Student: The target is a DUF5615 domain-containing protein from Ekhidna: MTKCFLKVKFIIDENISPQVAVIFRSHGLHAYHINEMKSNKKQRVKDDQLRSLTIHKGYIIVTKDDDFVKSFVSRKIPEKLIFVYGLEQKESLLTRMEEVIPDLTPLLEKHDFIEINAHEVRFPFAD

The starting nanobody is: QVQLQESGGGLVQAGGSLRLSCAVSGILSGIRYVYWYRQAPGKQRELVAIIFRDGVAYYADSAKGRFTISRDNTKNTVYLQMDNLKPEDTAVYYCNAVGRSPPYWGQGTQVTVSS

Co-folded model of the target and the binder:
């Protein structure tokens, strides 16, 4: 378990269901929900703390919070970002995230910022 | 659903200016950011600028120093002011919005810069 944290590639933000992390792991991705990383589960992780983890640990943030989009375009933090929107219900979110998983690793080799909604995967900074 | 309508394009001489408009209709409370793309014939779409709800803006390198993105919440409209236009700015310009619901792309507005 301890060595698995050194290989974590995805952090699922508090605003996304923890079951997304479970689905990612069931498909072989190294993913944790932020609540699984807390030493105190009642502790809230602030956005700045989460951004700091991406700088020092190479994590990719998966979030519904557009403040991360703002910091990505202005500061390149996080270095890689998956922004999810238009998926308000848990069932549709889980189904959609499972649908896109086979594509994520190759896409993130080519793109630093990905938008995911119910119908499409978008690349605002296409090469 | 949010609907988008681009306008303000046209023919302009190199060195000139145009102001594009993106009218955003429907329910606007969920619009997080709006961005402009452009597409020249035979080329892929290229991001030009992004504006967030609070007015913070980002510009692609091709737009920095010449283009200004802004928003008017009372008119539900986002603008792209384009100054010192060059022939390589010739393209169809599209706006797109990101919010709670996926918006549609509009039809775009043609900008043609003659030398």
């Amino acid at each position: 378990m301890t060595k698995c944290f050194l290989k974590v590639k995805f952090i699922i933000d508090e605003n996304i269901s923890p079951q997304v992390a479970v689905i990612f792991r069931s498909h072989g991705l190294h993913a944790y929900h932020i609540n699984e990383m807390k030493s105190n589960k009642k502790q809230r992780v602030k956005d700045d703390q989460l951004r700091s983890l991406t700088i020092h640990k190479g994590y990719i943030i998966v979030t519904k919070d557009d403040d991360f989009v703002k910091s990505f375009v202005s500061r390149k933090i996080p270095e890689k970002l998956i922004f999810v929107y238009g998926l308000e219900q848990k069932e549709s979110l889980l189904t959609r995230m499972e649908e896109v998983i086979p594509d994520l690793t190759p896409l993130l080799e080519k793109h630093d910022f990905i938008e995911i909604n119910a119908h499409e995967v978008r690349f605002p900074f296409a090469d | 659903q949010v609907q988008l309508q681009e306008s303000g394009g046209g023919l302009v001489q190199a060195g000139g200016s145009l102001r594009l408009s993106c009218a955003v209709s429907g329910i606007l409370s969920g619009i997080r950011y709006v961005y402009w793309y452009r597409q020249a014939p035979g080329k892929q779409r290229e991001l030009v600028a992004i504006i967030f709800r609070d007015g913070v803006a980002y510009y692609a390198d091709s737009a920095k120093g010449r283009f200004t993105i802004s928003r008017d919440n009372t008119k539900n409209t986002v603008y792209l002011q384009m100054d010192n236009l060059k022939p390589e700015d010739t393209a169809v310009y599209y706006c797109n919005a990101v919010g709670r619901s996926p918006p549609y792309w509009g039809q775009g507005t043609q900008v043609t810069v003659s030398s």

Tutor: Every structure and outcome we discuss is a computed prediction, plausible but not confirmed by measurement.

Student: What does the binder swap Y33E do?

Tutor: Predicted affinity is much lower. Tyr33, in CDR1, lies against the target's Asp66, Val69 and Phe83 and hydrogen-bonds to Glu115. With glutamate, the binder cannot be placed reliably. Losing the ring and putting a negative charge near acidic residues probably both hurt.

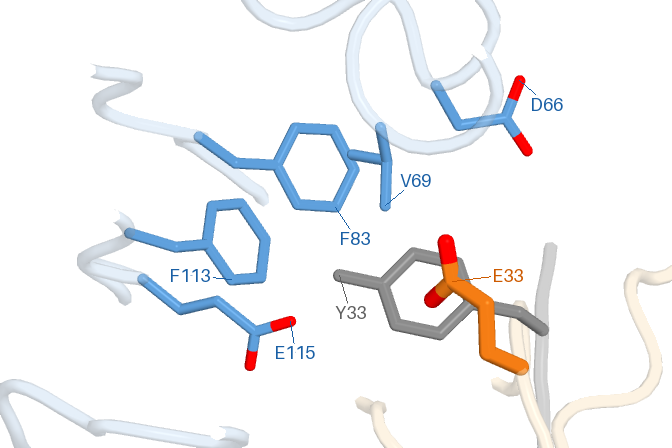
Y33E is shown near Asp66, Val69, Phe83 and Glu115, with the old side chain gray, the new one orange and target residues blue. These views use one predicted model apiece and draw its polar contacts as dashes; the description keeps to bonds found in a majority of the models.

Student: And Y33E/F52M?

Tutor: The modelled interface deteriorates sharply, again without a dependable pose. This also removes the CDR2 ring that covers the target's Val69, Lys70 and Val73. Since Y33E is so damaging alone, we learn only that methionine doesn't rescue it.

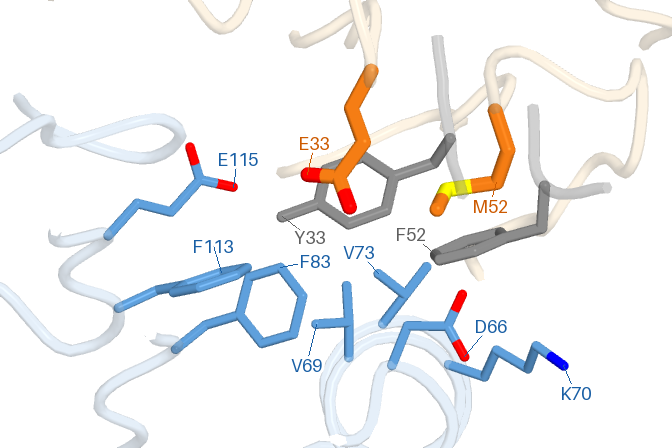
Y33E/F52M is shown with target Asp66, Val69, Lys70, Val73 and Glu115.

Student: How does V56E/V98L fare?

Tutor: Predicted affinity is lower. Glu56 in CDR2 gains a salt bridge to the target's Lys70, but in CDR3, Leu98 touches only target Tyr85, where valine also reaches Phe83. The binder shifts, and its Phe52 leaves target Val73. Leucine may fit poorly, though either swap could be responsible.

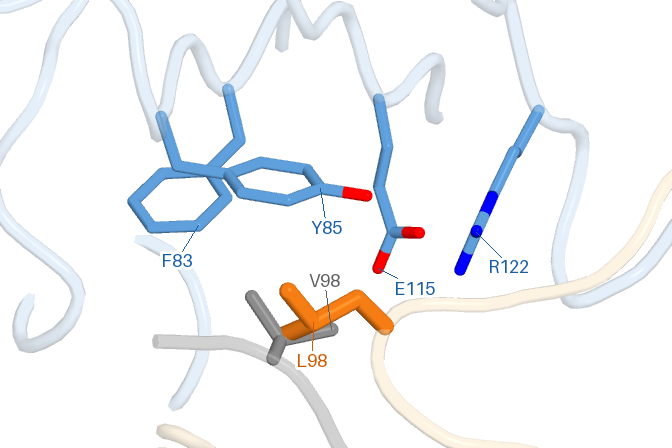
V98L is shown among target Phe83, Tyr85, Glu115 and Arg122.

Student: What about R32K/R100P?

Tutor: The modelled interface improves, making this the incumbent. In CDR1, Lys32 still rests on the target's Asp66 and Phe83, but lacks arginine's salt bridge to Asp66 and hydrogen bond to the Lys64 backbone. In CDR3, Arg100 only grazes the target, and proline makes no lasting contact. Proline might stiffen the loop, but the contacts don't explain the gain.

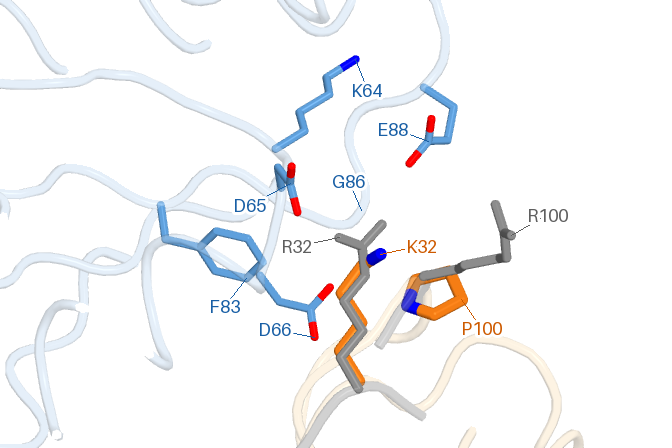
R32K/R100P is shown with target Lys64, Asp66, Phe83, Gly86 and Glu88.

Student: What happens when V56A/Y58L/S101A is added?

Tutor: It lowers predicted affinity. In CDR2, Ala56 scarcely reaches the target's Lys70, which valine leans on, and Leu58 keeps target Val73 but trades Phe125 for Ser74. Position 101 in CDR3 has no stable contact either way. The binder's Tyr35 also loses its hydrogen bond to target Glu115. The smaller CDR2 side chains probably cover this patch less well.

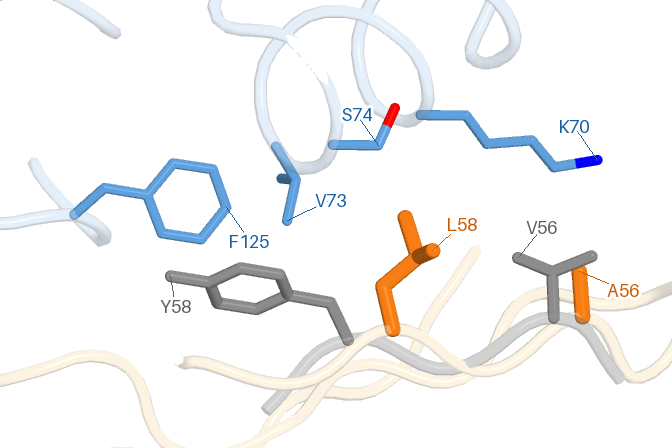
V56A/Y58L is shown beside target Lys70, Val73, Ser74 and Phe125.

Student: And the round with K32H/G55S/P103S?

Tutor: Predicted affinity is higher, and all three swaps carry forward. His32 stays against the target's Asp66 and Phe83 and adds a hydrogen bond to Asp66. Position 55 in CDR2 remains out of contact, and Ser103 in CDR3 gives up proline's contact with target Arg122. Histidine, a ring that can donate a hydrogen bond, plausibly suits these acidic and aromatic neighbours, but this round doesn't isolate it.

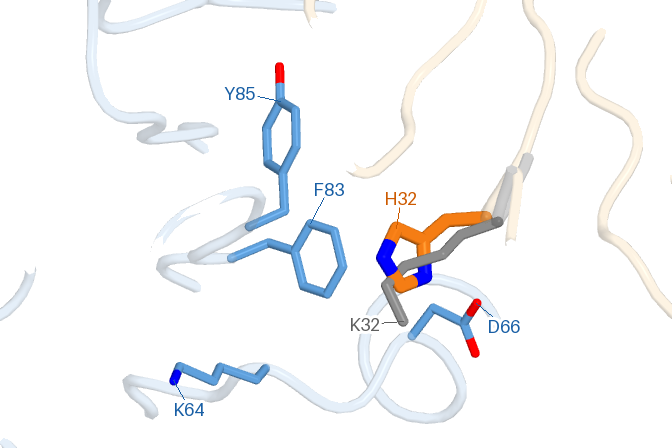
K32H is shown with target Lys64, Asp66, Phe83 and Tyr85.

Student: What comes of Y33I/Y35F/A97R?

Tutor: The modelled interface deteriorates badly, leaving no trustworthy pose. Both CDR1 tyrosines hydrogen-bond to the target's Glu115, which neither new side chain can do. In CDR3, Ala97 brushes target Arg122, so arginine there could add charge repulsion.

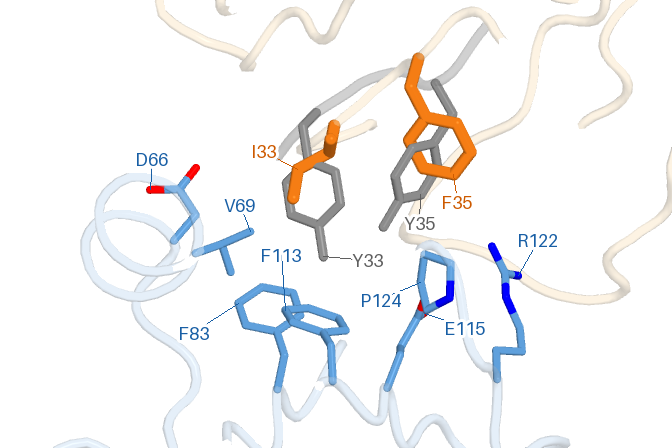
Y33I/Y35F is shown with target Asp66, Phe83, Glu115, Arg122 and Pro124.

Student: How about N96R/A97N/V98S, all in CDR3?

Tutor: Predicted affinity falls. Arg96 loses asparagine's hydrogen bond to the target's Arg122, and Ser98 loses contact with target Phe83. The backbones of binder residues 97 and 98 now bond to target Arg122 and Tyr85, respectively, but the binder's Tyr33 packs less extensively and its Tyr35 no longer bonds to target Glu115. The new bonds apparently don't repay those losses.

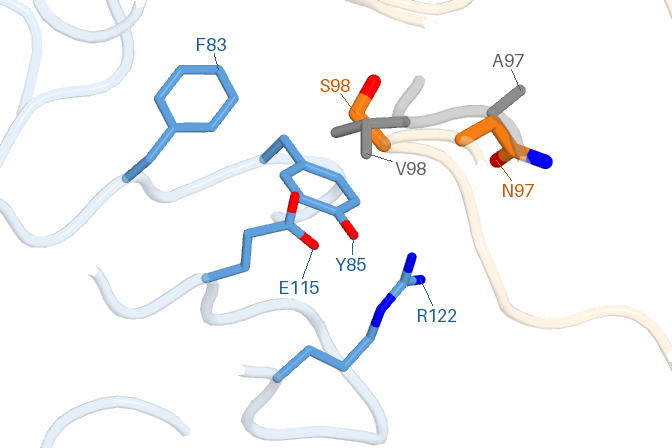
A97N/V98S is shown near target Phe83, Tyr85, Glu115 and Arg122.

Student: What does V98M do alone?

Tutor: It gives much lower predicted affinity. Methionine keeps the target's Phe83 and Tyr85 and reaches Glu115 too. However, the binder's His32 and Tyr33 stop packing against target Asp66, and Tyr33 also stops packing against Glu115. The longer side chain may crowd CDR1 out of position.

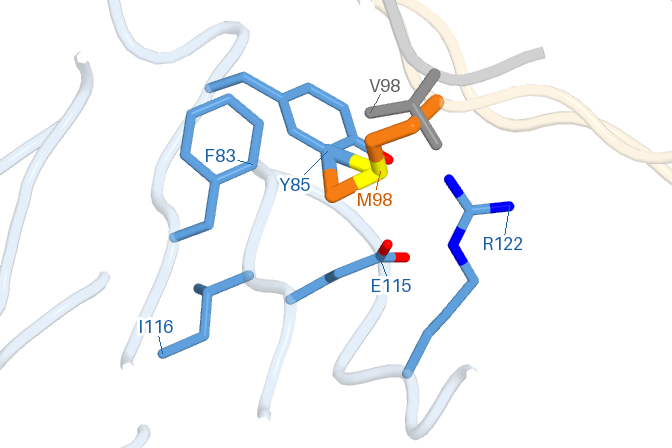
V98M is shown with target Phe83, Tyr85, Glu115, Ile116 and Arg122.

Student: And Y33S/F52I/V98H?

Tutor: The modelled interface deteriorates severely, and the binder's placement becomes uncertain. The aromatic rings around the target's Val69 are gone, and a bulkier, polar residue replaces the valine beside target Phe83 and Tyr85. Their shares of the damage can't be separated.

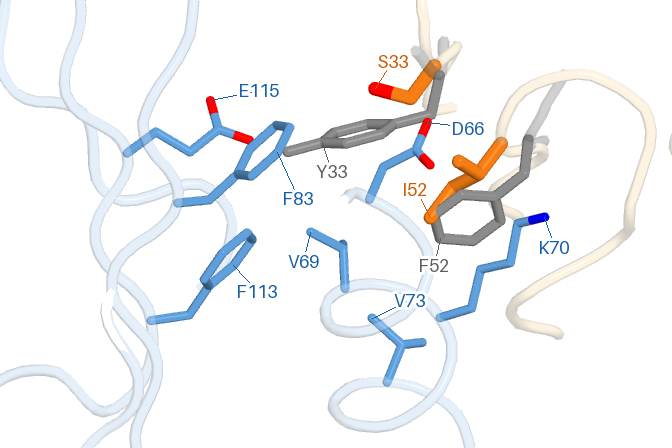
Y33S/F52I is shown with target Asp66, Val69, Lys70, Val73 and Phe83.

Student: What does Y33E do on the present incumbent?

Tutor: Once more, predicted affinity is far lower, with no reliable pose. Tyr33 has the same partners as at the start, and the swaps adopted since then evidently don't compensate for putting an acid there.

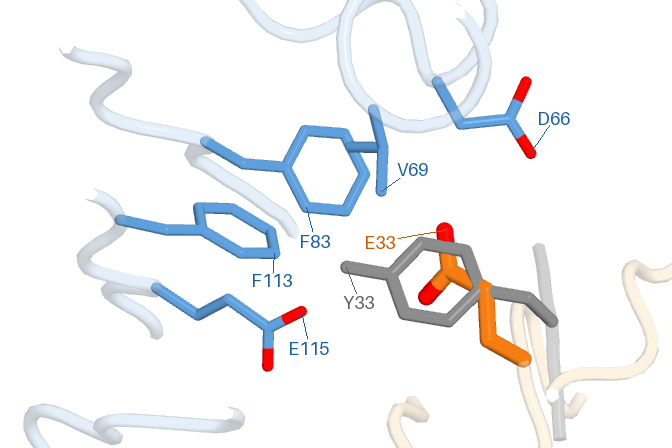
Y33E is shown among target Asp66, Val69, Phe83, Phe113 and Glu115.

Student: What about F52Q/A97K/P102H?

Tutor: There is a large drop in predicted affinity, and no convincing pose emerges. Polar glutamine replaces the ring covering the target's Val69, Lys70 and Val73, while lysine may bring positive charge near target Arg122. Pro102 in CDR3 has only glancing contacts to lose. Lost hydrophobic packing is a plausible cause, though unproven.

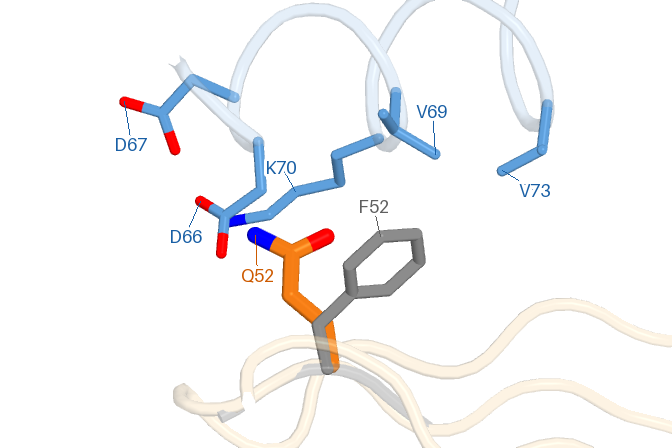
F52Q is overlaid on the earlier design's pose, beside target Val69, Lys70 and Val73.

Student: And H32R, restoring the starting residue?

Tutor: The modelled interface deteriorates, so histidine stays. Arginine recovers its salt bridge to the target's Asp66 and its bond to the Lys64 backbone, and still touches Phe83. This single swap shows that histidine is favored despite those attractions, perhaps because a long, flexible arginine costs more to hold still and strip of water.

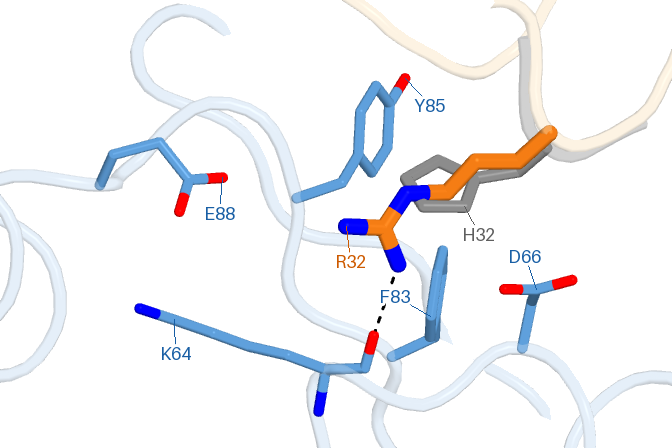
H32R is shown with target Lys64, Asp66, Phe83 and Tyr85.

Student: How does P102R turn out?

Tutor: Predicted affinity is higher, giving a new incumbent. Proline only skims the target's His119 and Glu120, whereas arginine settles against His119. Elsewhere, the binder's His32 reaches target Tyr85, its Ser103 backbone bonds to that same tyrosine, and its Val98 meets target Glu115. Removing proline may let CDR3 seat better. Nearby target Glu120 could favor a positive charge, though no salt bridge appears.

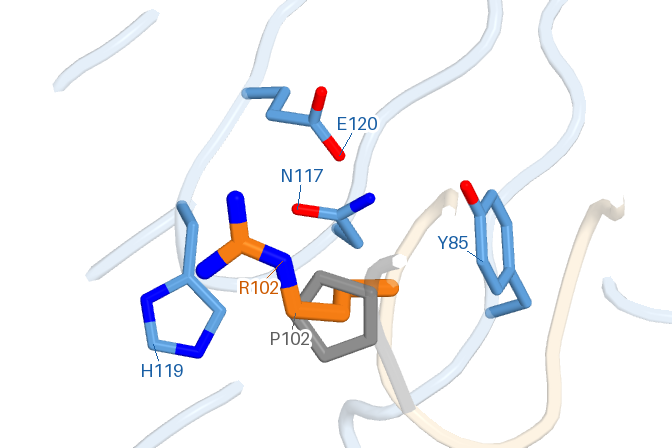
P102R is shown near target Tyr85, Asn117, His119 and Glu120.

Student: What follows from F52P/Y58F/G99Y?

Tutor: The modelled interface deteriorates greatly. Pro52 keeps the target's Lys70 but loses Val69 and Val73. The binder's Phe58 retains tyrosine's contacts, and its Tyr99 in CDR3, like glycine, hardly meets target Tyr85. Framework Tyr37 also loses its bond to the backbone of target Pro124. Uncovering the valines is the likeliest cause, but it isn't tested alone.

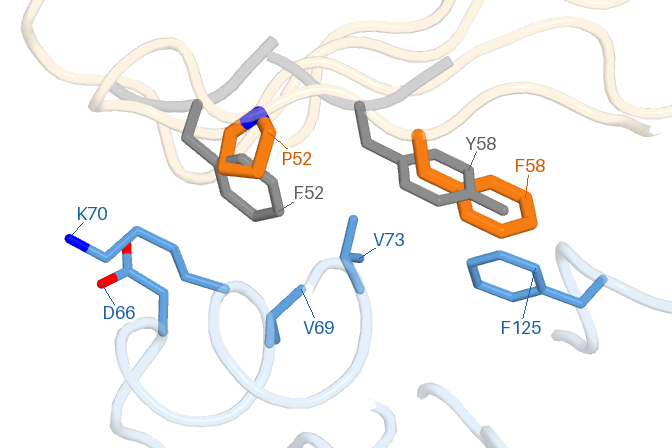
F52P/Y58F is shown with target Val69, Lys70, Val73 and Phe125.

Student: Which design is best overall?

Tutor: The one carrying R32H/G55S/R100P/P102R/P103S, whose predicted affinity is much higher than the starting design's. Its sequence is: QVQLQESGGGLVQAGGSLRLSCAVSGILSGIHYVYWYRQAPGKQRELVAIIFRDSVAYYADSAKGRFTISRDNTKNTVYLQMDNLKPEDTAVYYCNAVGPSRSYWGQGTQVTVSS

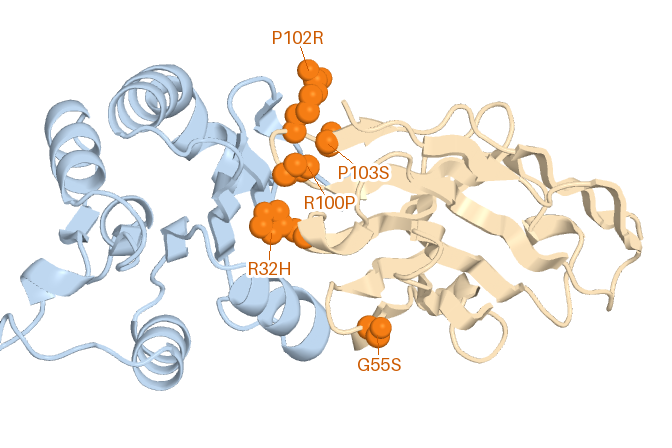
The final complex is shown with the target pale blue, the binder pale orange and side chains that differ from the start as orange spheres.

Student: So what does this target want from a binder?

Tutor: The predictions favor rings that can hydrogen-bond in CDR1: histidine at 32 for the target's Asp66 and Phe83, and tyrosines at 33 and 35 for its Glu115. In CDR2, they favor aromatics at 52 and 58 over target Val69, Val73 and Phe125, although that evidence comes from combined swaps. The binder's Arg53 and Asp54, never varied, form salt bridges with target Asp66 and Lys70. In CDR3, they favor a compact valine at 98 and arginine at 102 against target His119, with the binder's Asn96 and Ser103 bonding to target Arg122.

They disfavor an acid at 33, arginine at 32, longer side chains at 98, and combinations that strip away aromatic rings. An added contact can still come with lower predicted affinity, particularly when the CDR1 packing is disturbed.